# Shaping a nanobody interface on a cyanobacterial resolvase

The starting design is a nanobody that lays all three of its complementarity-determining regions (CDRs) against a highly charged, loop-rich surface of a resolvase from Cyanophyceae. All structures and changes in binding described here come from computation, and none has been measured.

Target sequence: MLLSVEAVQKYLNRSRASVYRYANTDPDLLTPPYNQTKLNPELRRDKDDALEFRPQEVRRFAEEVLGLHPTIQVQPPEETLTHDLMRQMLQELRAIRQLLEGRE

Starting nanobody: EVQLQASGGGLVQAGGSLRLSCAASGSVYEIYSDAWYRQSPGKERELVAKSRSGKTSYADSVKGRFTISNDAAKNTVDLQMNSLKPEDTAVYYCNARVYYSTGGTYEARFVWGQGTQVTVSS

Co-folded model of the target and the binder:
Amino acid sequence: MLLSVEAVQKYLNRSRASVYRYANTDPDLLTPPYNQTKLNPELRRDKDDALEFRPQEVRRFAEEVLGLHPTIQVQPPEETLTHDLMRQMLQELRAIRQLLEGRE
Amino acid sequence: EVQLQASGGGLVQAGGSLRLSCAASGSVYEIYSDAWYRQSPGKERELVAKSRSGKTSYADSVKGRFTISNDAAKNTVDLQMNSLKPEDTAVYYCNARVYYSTGGTYEARFVWGQGTQVTVSS
Repeated sequence: MLLSVEAVQKYLNRSRASVYRYANTDPDLLTPPYNQTKLNPELRRDKDDALEFRPQEVRRFAEEVLGLHPTIQVQPPEETLTHDLMRQMLQELRAIRQLLEGRE
Repeated sequence: EVQLQASGGGLVQAGGSLRLSCAASGSVYEIYSDAWYRQSPGKERELVAKSRSGKTSYADSVKGRFTISNDAAKNTVDLQMNSLKPEDTAVYYCNARVYYSTGGTYEARFVWGQGTQVTVSS
């Protein structure tokens, strides 16, 4: 699920203006190249698409750029190579479950 | 390379219904943002429907008749077309954001599907 600017404000405990400042946007490019020092939004088809973010990217930005650290929960892996492997494992398990249930 | 395949087209009488489906082939991680386009002979390809994060948008000519949806179990993007009219005759194309991993790096891009012909007779 994609997070709105408002949801990112709550997750990061930051103002709306801060979230827009963090966001990797460009007045001349609908989709600027990935920038590890910024908060990279989800691809937009056109300007009518809202500025939204993947939860994994928000976590990456919080931890890697802002230095925020969750205090009391089991932390999911960060958005890194390890996150890619874990996400792939979850997809494979979901597919296996579907096969066992006899669905397509 | 990731490709999208649209299916479900065919010949139908005016007033009839069809359901188009768009599925990814190859290894994909996730499919987000979905859109359907159509192109009639001699005309430009036009956006018919799009969906993103629960927000849907339709061309005026199809509002109330077409419904875009996702089937998470099948990992498909569907277009339900009801009350079809002869002017809906076109090749229909899906276009979706595809997330996949290449060499340990996440990549996302919009991918076009192969078209499926819809013909609505009077």

Numbering runs sequentially along each chain, with no antibody scheme. In CDR2, K50 forms salt bridges with target D46 and D49, and R52 forms one with target E52. CDR3 covers target E42 through R45 and reaches target R54, which also pairs with E30 of CDR1. Each mutant is built on, and compared with, the best design so far, called the template.

## CDR3 beside target E42 and R54

The first mutation, Y99→D, replaces a tyrosine that lies against target R54 and hydrogen bonds to it. The change is computed to be favorable, and the mutant becomes the template. The nanobody shifts and D99 forms a salt bridge with R54, so charge pairing is the likely benefit.

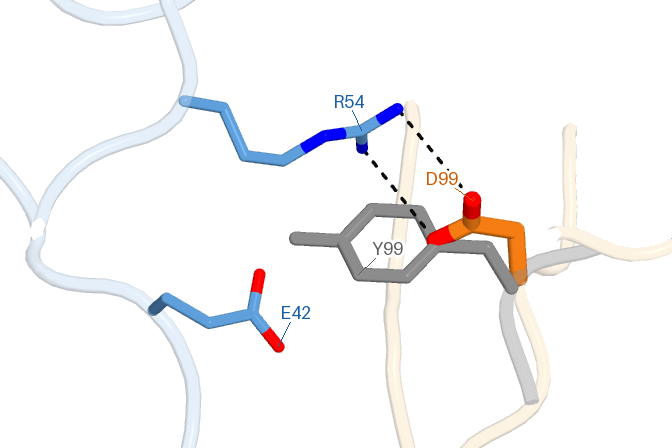
Y99→D beside target E42 and R54, with the old side chain gray, the new one orange and target residues blue. In every panel, a dashed line is a polar contact in that particular model; a bond that most other predictions lack is treated as absent in the text.

R97→S removes an arginine that pairs with target E42 but also sits near the positive charge of target R54. This too is computed to be favorable and is carried forward. In an adjusted pose, S97 hydrogen bonds to both residues, and binder Y32 settles against R54. A small, neutral side chain probably relieves crowding and repulsion enough to outweigh the lost salt bridge.

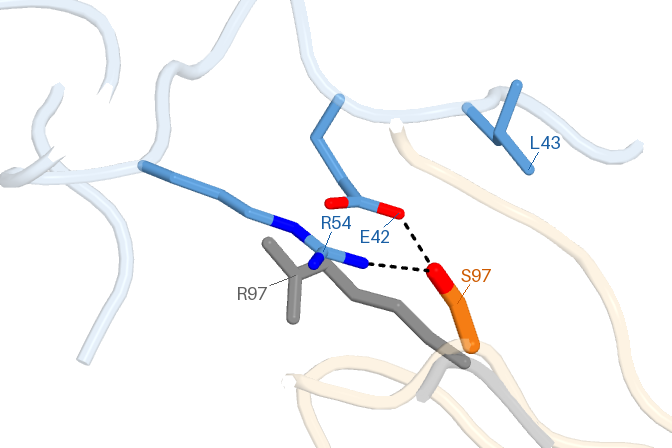
R97→S with target E42, L43 and R54, the old binder superimposed on the new pose.

## The CDR1 loop

Y32→E exchanges a ring that rests on target M1, L2 and R54 and hydrogen bonds to target Q56. The computed effect is unfavorable. The glutamate still touches the first three and bonds to the M1 backbone, but the pose moves and the Q56 bond disappears. A carboxylate may cost more to strip of water here than its contacts repay.

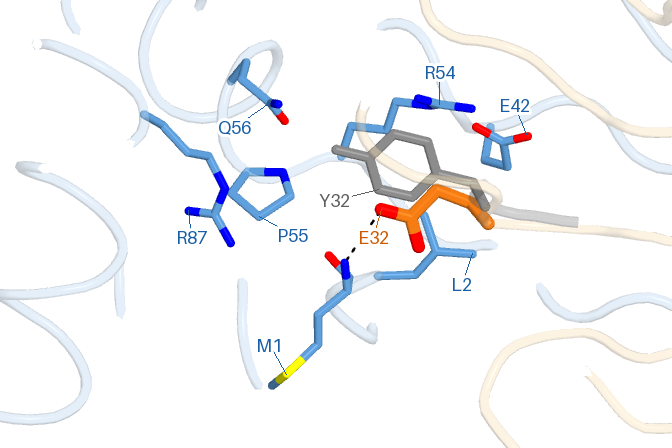
Y32→E among target M1, L2, R54 and Q56.

G26→H adds a side chain at a position with no consistent target contact. Predicted binding is essentially unchanged, and the template keeps glycine. The histidine finds no steady partner either, which suggests that this position lies outside the working interface.

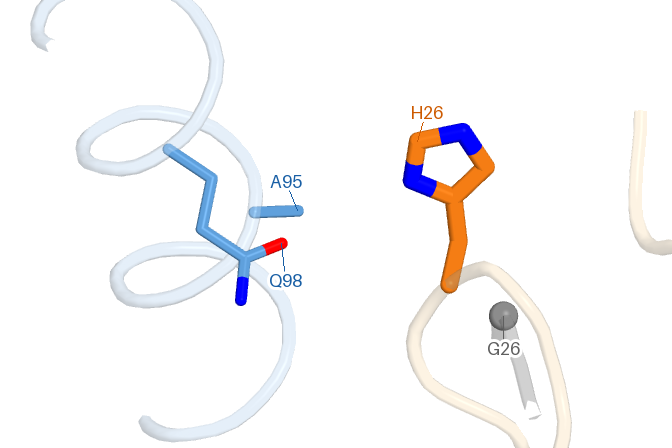
G26→H, shown with target A95 and Q98.

## CDR2 and the target loop

R52→K alters a well-connected binder residue. Besides pairing with target E52, the arginine touches target L2, E42 and D49 and hydrogen bonds to the target backbone at L43 and A50. The substitution is computed to be unfavorable. Lysine retains the L2, E42 and L43 contacts but loses the rest, including the salt bridge. Positive charge alone seems insufficient: arginine's flat guanidinium group can span partners that lysine's single amine cannot.

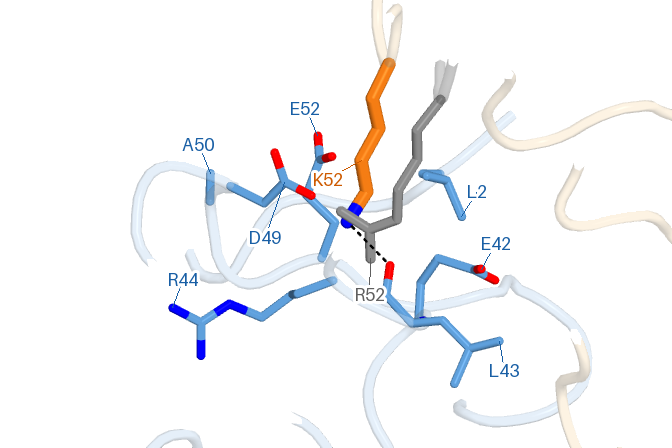
R52→K with target L2, E42, L43, A50 and E52.

R52→G deletes the same side chain altogether, and the computed result is strongly unfavorable. Glycine holds no lasting contact, and the nanobody moves. The order of arginine, lysine and glycine follows how much of the network each preserves, suggesting that binder R52 is an anchor.

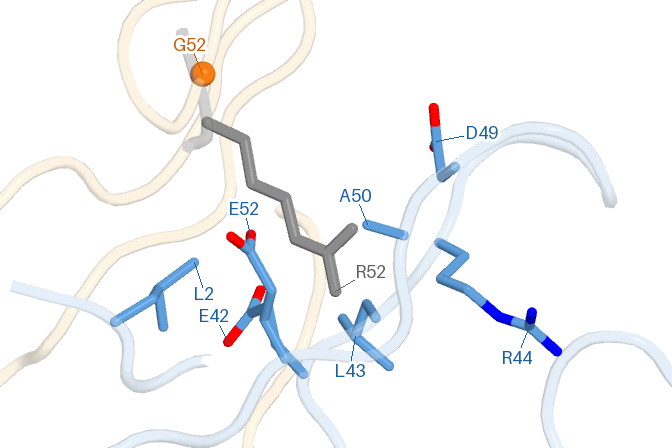
R52→G with target L43, D49, A50 and E52.

## Across the three loops

G26→V/S53→R/D99→L changes one residue in each CDR. In the template, G26 has no steady partner, S53 hydrogen bonds to target E52, and D99 now bonds to target Q56. The combination is computed to be strongly unfavorable. No reliable bound arrangement emerges, so there are no contacts to interpret and no single mutation can be blamed.

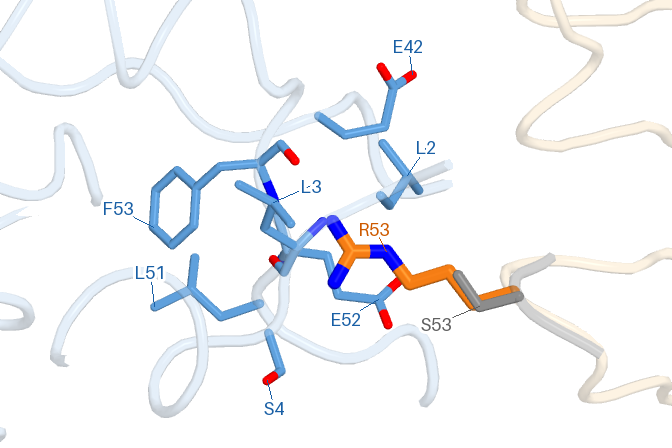
S53→R near target L2, E42 and E52, the mutant overlaid on the earlier design's pose.

G103→W places a large ring at a CDR3 position that does not regularly meet the target. The computed effect is neutral, and the mutation is not kept. Although the pose changes, the tryptophan gains no stable contact, so its bulk apparently goes unused.

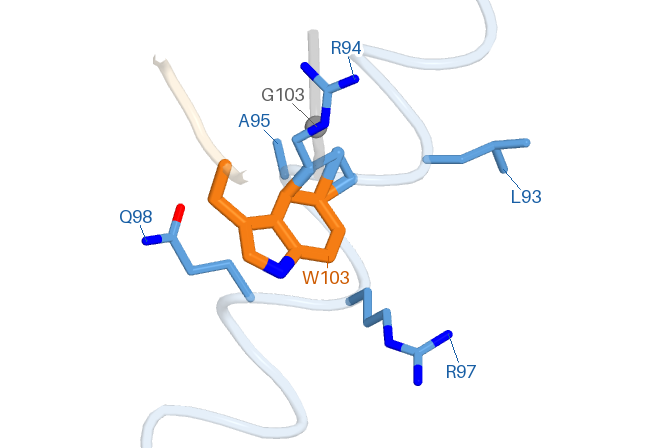
G103→W with target R94, R97 and Q98, the old binder superimposed on the new pose.

S97→Q lengthens the side chain that bridges target E42 and R54. It is computed to be highly unfavorable. Glutamine bonds only to E42, binder V98 loses a backbone hydrogen bond to target R54, and binder R52 loses its packing against target L2 and E42. The longer side chain probably fits poorly and displaces its neighbors.

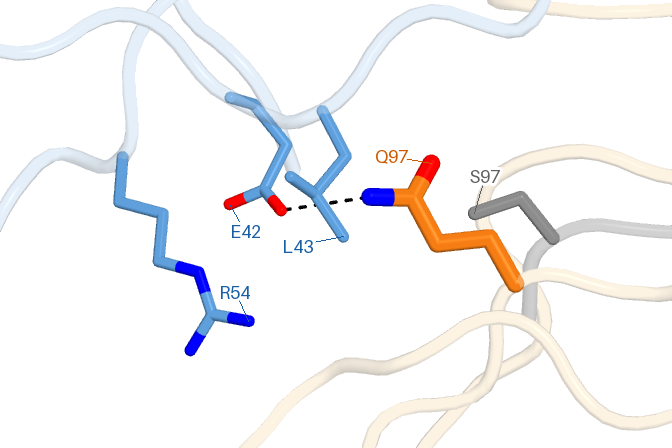
S97→Q beside target E42, L43 and R54.

Y32→E/S33→N/A108→L again replaces the ring on target M1, L2 and R54, along with a serine bonded to target R45 and an alanine touching target L43. Computed binding stays about level, so the template stands. Binder E32 contacts only M1, but N33 hydrogen bonds to target E42, R45 and the L43 backbone, while L108 covers target E42, L43 and R54. Since Y32→E alone is unfavorable, the other two mutations together appear to offset it.

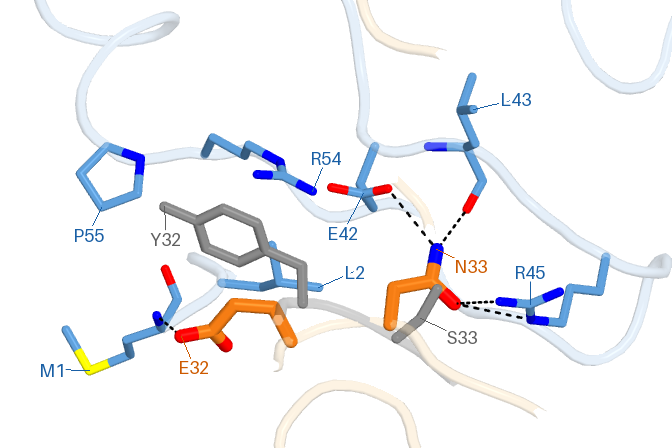
Y32→E/S33→N with target M1, L2, E42, L43 and R45.

S33→N/D99→Y/A108→L makes the same changes beside target R45 and L43 and also replaces the aspartate bonded to target Q56. This set is computed to be favorable, and all three mutations enter the template. N33 forms the same network as before, and L108 now reaches target Y34 as well. In the shifted pose, Y99 lies against target Y34, R54, Q56 and E57 and hydrogen bonds to E57, while framework Y37 bonds to target R45.

Tyrosine 99 thus touches much more of the target than it does in the starting design. The best residue at a position may depend on its surroundings, although this mutant cannot separate the three contributions.

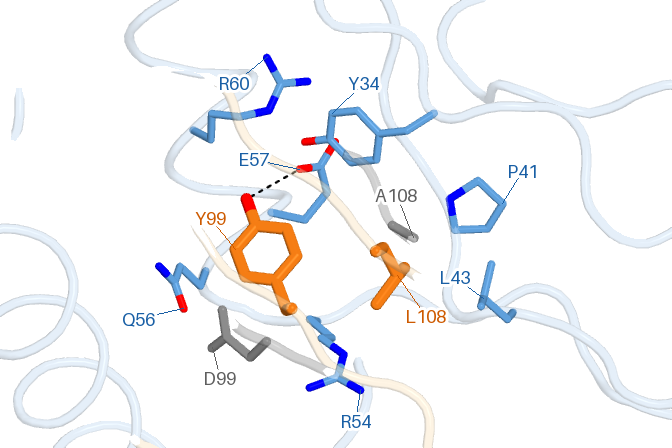
D99→Y/A108→L with target Y34, L43, R54, Q56 and E57.

## The aromatic residues and their neighbors

Y32→K replaces a ring that now contacts target M1, L2, R54 and P55. Predicted binding hardly changes, and tyrosine stays. Lysine only grazes M1 and R54, while binder Y29 and E30 pick up contacts with target Q56 and R54, respectively. The ring seems dispensable in this template, perhaps because its neighbors compensate.

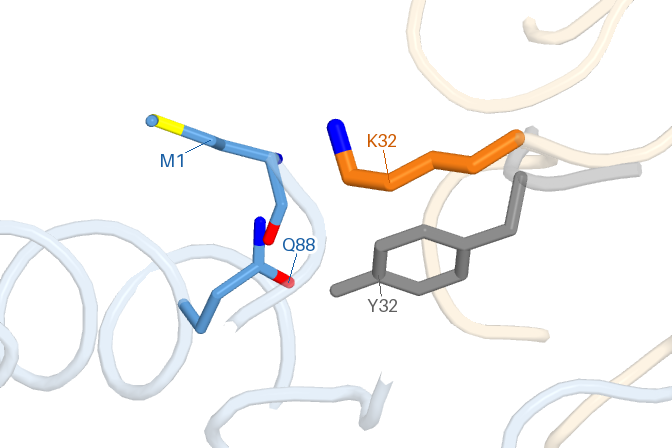
Y32→K with target M1 and Q88, the old binder superimposed on the new pose.

R52→P/S97→Y/Y99→N changes the arginine paired with target E52, the serine between target E42 and R54, and the tyrosine bonded to target E57. The computed outcome is strongly unfavorable, and the nanobody cannot be placed with confidence. Earlier single mutants make both the loss of arginine and the bulk at position 97 plausible causes.

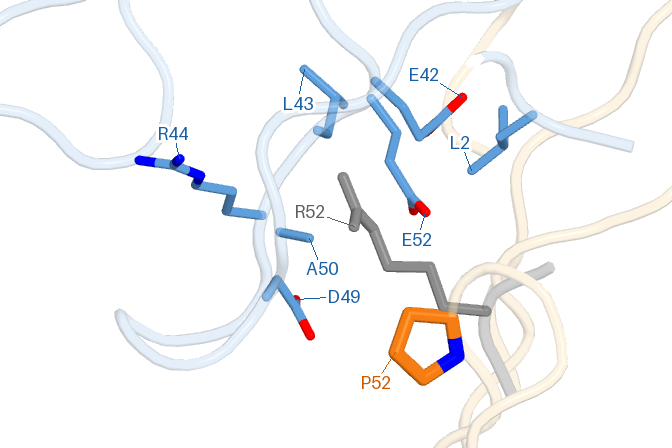
R52→P near target L43, A50 and E52, the mutant overlaid on the earlier design's pose.

Y32→F takes only the hydroxyl from the ring lying on target M1, L2, R54 and P55. It is computed to be neutral and is not adopted. Phenylalanine keeps all these contacts except P55, so the hydroxyl appears to contribute little.

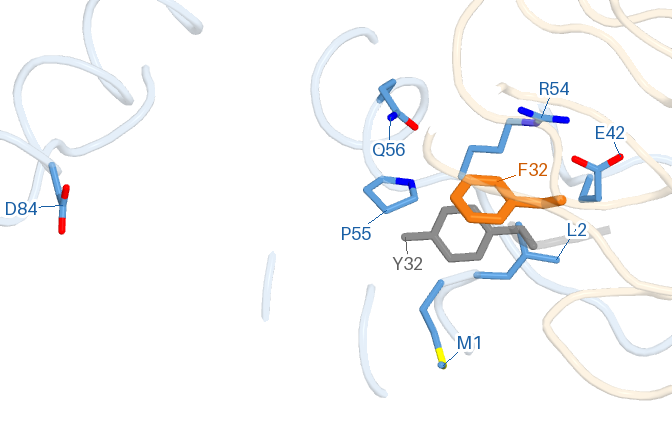
Y32→F among target M1, L2, R54 and P55.

Y99→E/Y106→N/L108→D alters three CDR3 residues that all touch target Y34. Between them they also cover target E42, L43, R54, Q56, E57 and R60. The mutant is computed to be highly unfavorable. The nanobody repositions, with E99 pairing with target R87, N106 just brushing target Q56, and D108 retaining only target R54. The new salt bridges, including one from binder R52 to target D49, apparently cannot replace a broad packed surface.

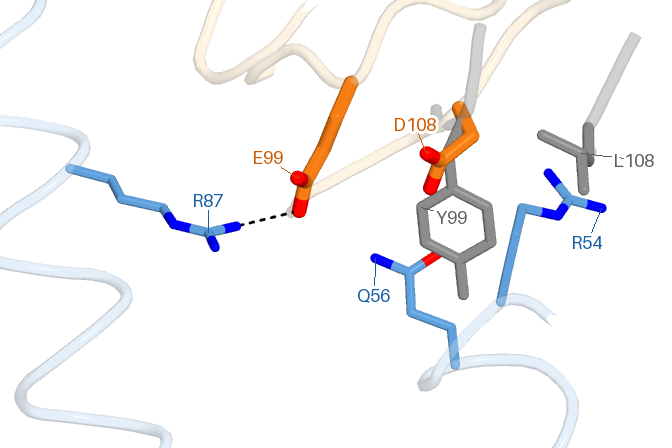
Y99→E/L108→D with target R54, Q56 and R87, the old binder superimposed on the new pose.

Y106→D changes just one of those residues, whose ring meets target Y34 and R60 and whose backbone bonds to target Q36. Computed binding is much the same, and the template is retained. Aspartate loses R60 but preserves the other two contacts. This tolerance suggests that the preceding penalty arises mainly at positions 99 or 108.

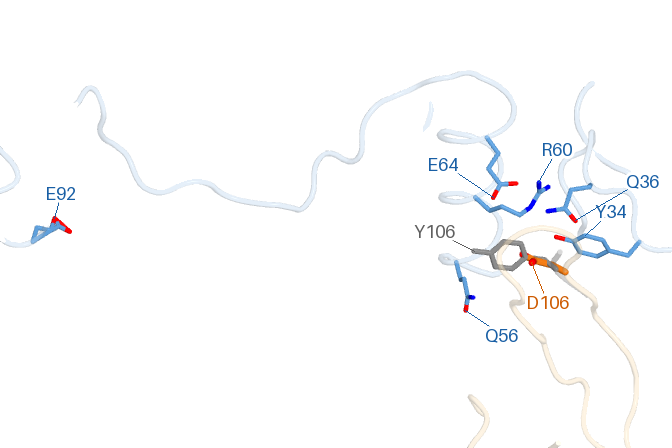
Y106→D with target Y34, Q36 and R60.

Y106→F trims the hydroxyl from the same ring. Again the computed effect is neutral, and tyrosine remains. Phenylalanine reproduces the contacts with target Y34, R60 and Q36. The Q36 bond uses the binder's backbone, which may help explain why such different side chains serve equally well.

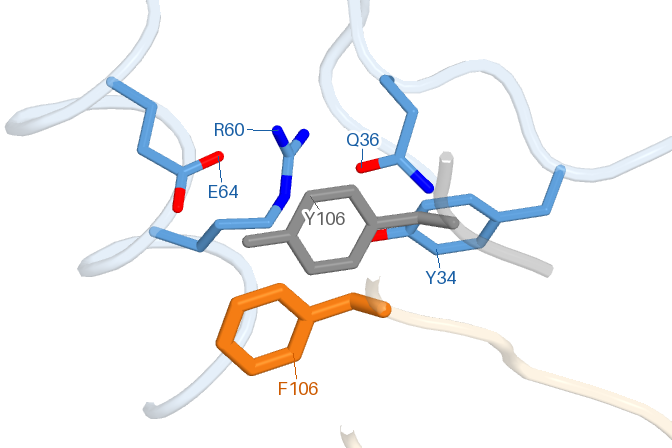
Y106→F with target Y34, Q36, R60 and E64, the old binder superimposed on the new pose.

## Polar contacts around target E42

N33→S restores the original serine in place of the asparagine bonded to target E42, R45 and the L43 backbone. The reversion is computed to be unfavorable, so asparagine stays. Serine makes only glancing contact with these residues. With position 33 now changed on its own, asparagine earns individual credit, probably because its amide reaches farther and offers separate donor and acceptor groups.

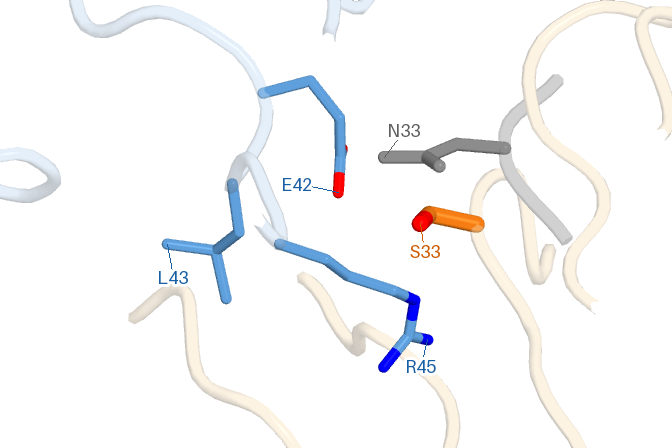
N33→S beside target E42, L43 and R45.

S97→G removes the side chain that hydrogen bonds to target E42 and R54. No appreciable change in binding is computed, and serine is kept. Glycine retains just the backbone bond to R54. Taken with the arginine and glutamine results, this suggests that small size matters more here than the hydroxyl's bonds.

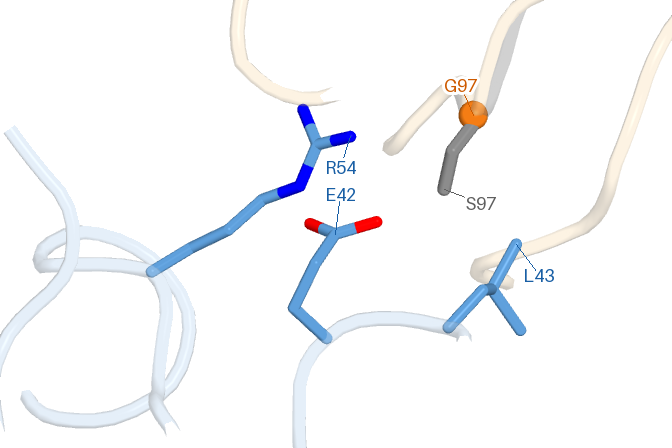
S97→G beside target E42, L43 and R54.

## The interface as a whole

The best design is S33→N/R97→S/A108→L relative to the start, with position 99 back at tyrosine. Its interface is modelled with confidence, and the overall change is computed to be strongly favorable.

Final nanobody: EVQLQASGGGLVQAGGSLRLSCAASGSVYEIYNDAWYRQSPGKERELVAKSRSGKTSYADSVKGRFTISNDAAKNTVDLQMNSLKPEDTAVYYCNASVYYSTGGTYELRFVWGQGTQVTVSS

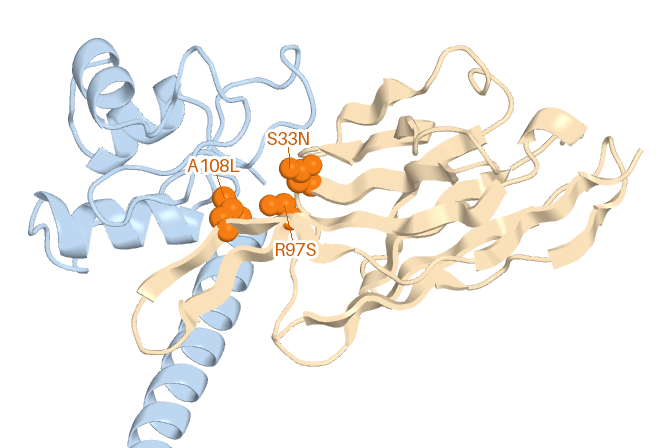
The final complex, with the target pale blue, the binder pale orange and side chains that differ from the start as orange spheres.

The predictions favor a binder that grips the target loop from E42 to E52 through side chains able to make several polar contacts at once, above all arginine at binder position 52 and asparagine at 33. Binder K50, N95 and F110 also line this loop, though no mutant tests them. Position 97 is best kept small, as serine or glycine. Tyrosine at 99 and leucine at 108 are favored in combination with N33, and they cover the surface around target Y34, L43 and R54.

Binder positions 32 and 106 are more permissive, although glutamate alone at 32 is unfavorable in an earlier template, and added bulk at 26 or 103 brings no predicted gain. The changes to avoid, by these predictions, are replacing R52 even with lysine, shortening N33 to serine, putting a long side chain at 97, and trading the aromatic and aliphatic surface of CDR3 wholesale for acidic and polar groups.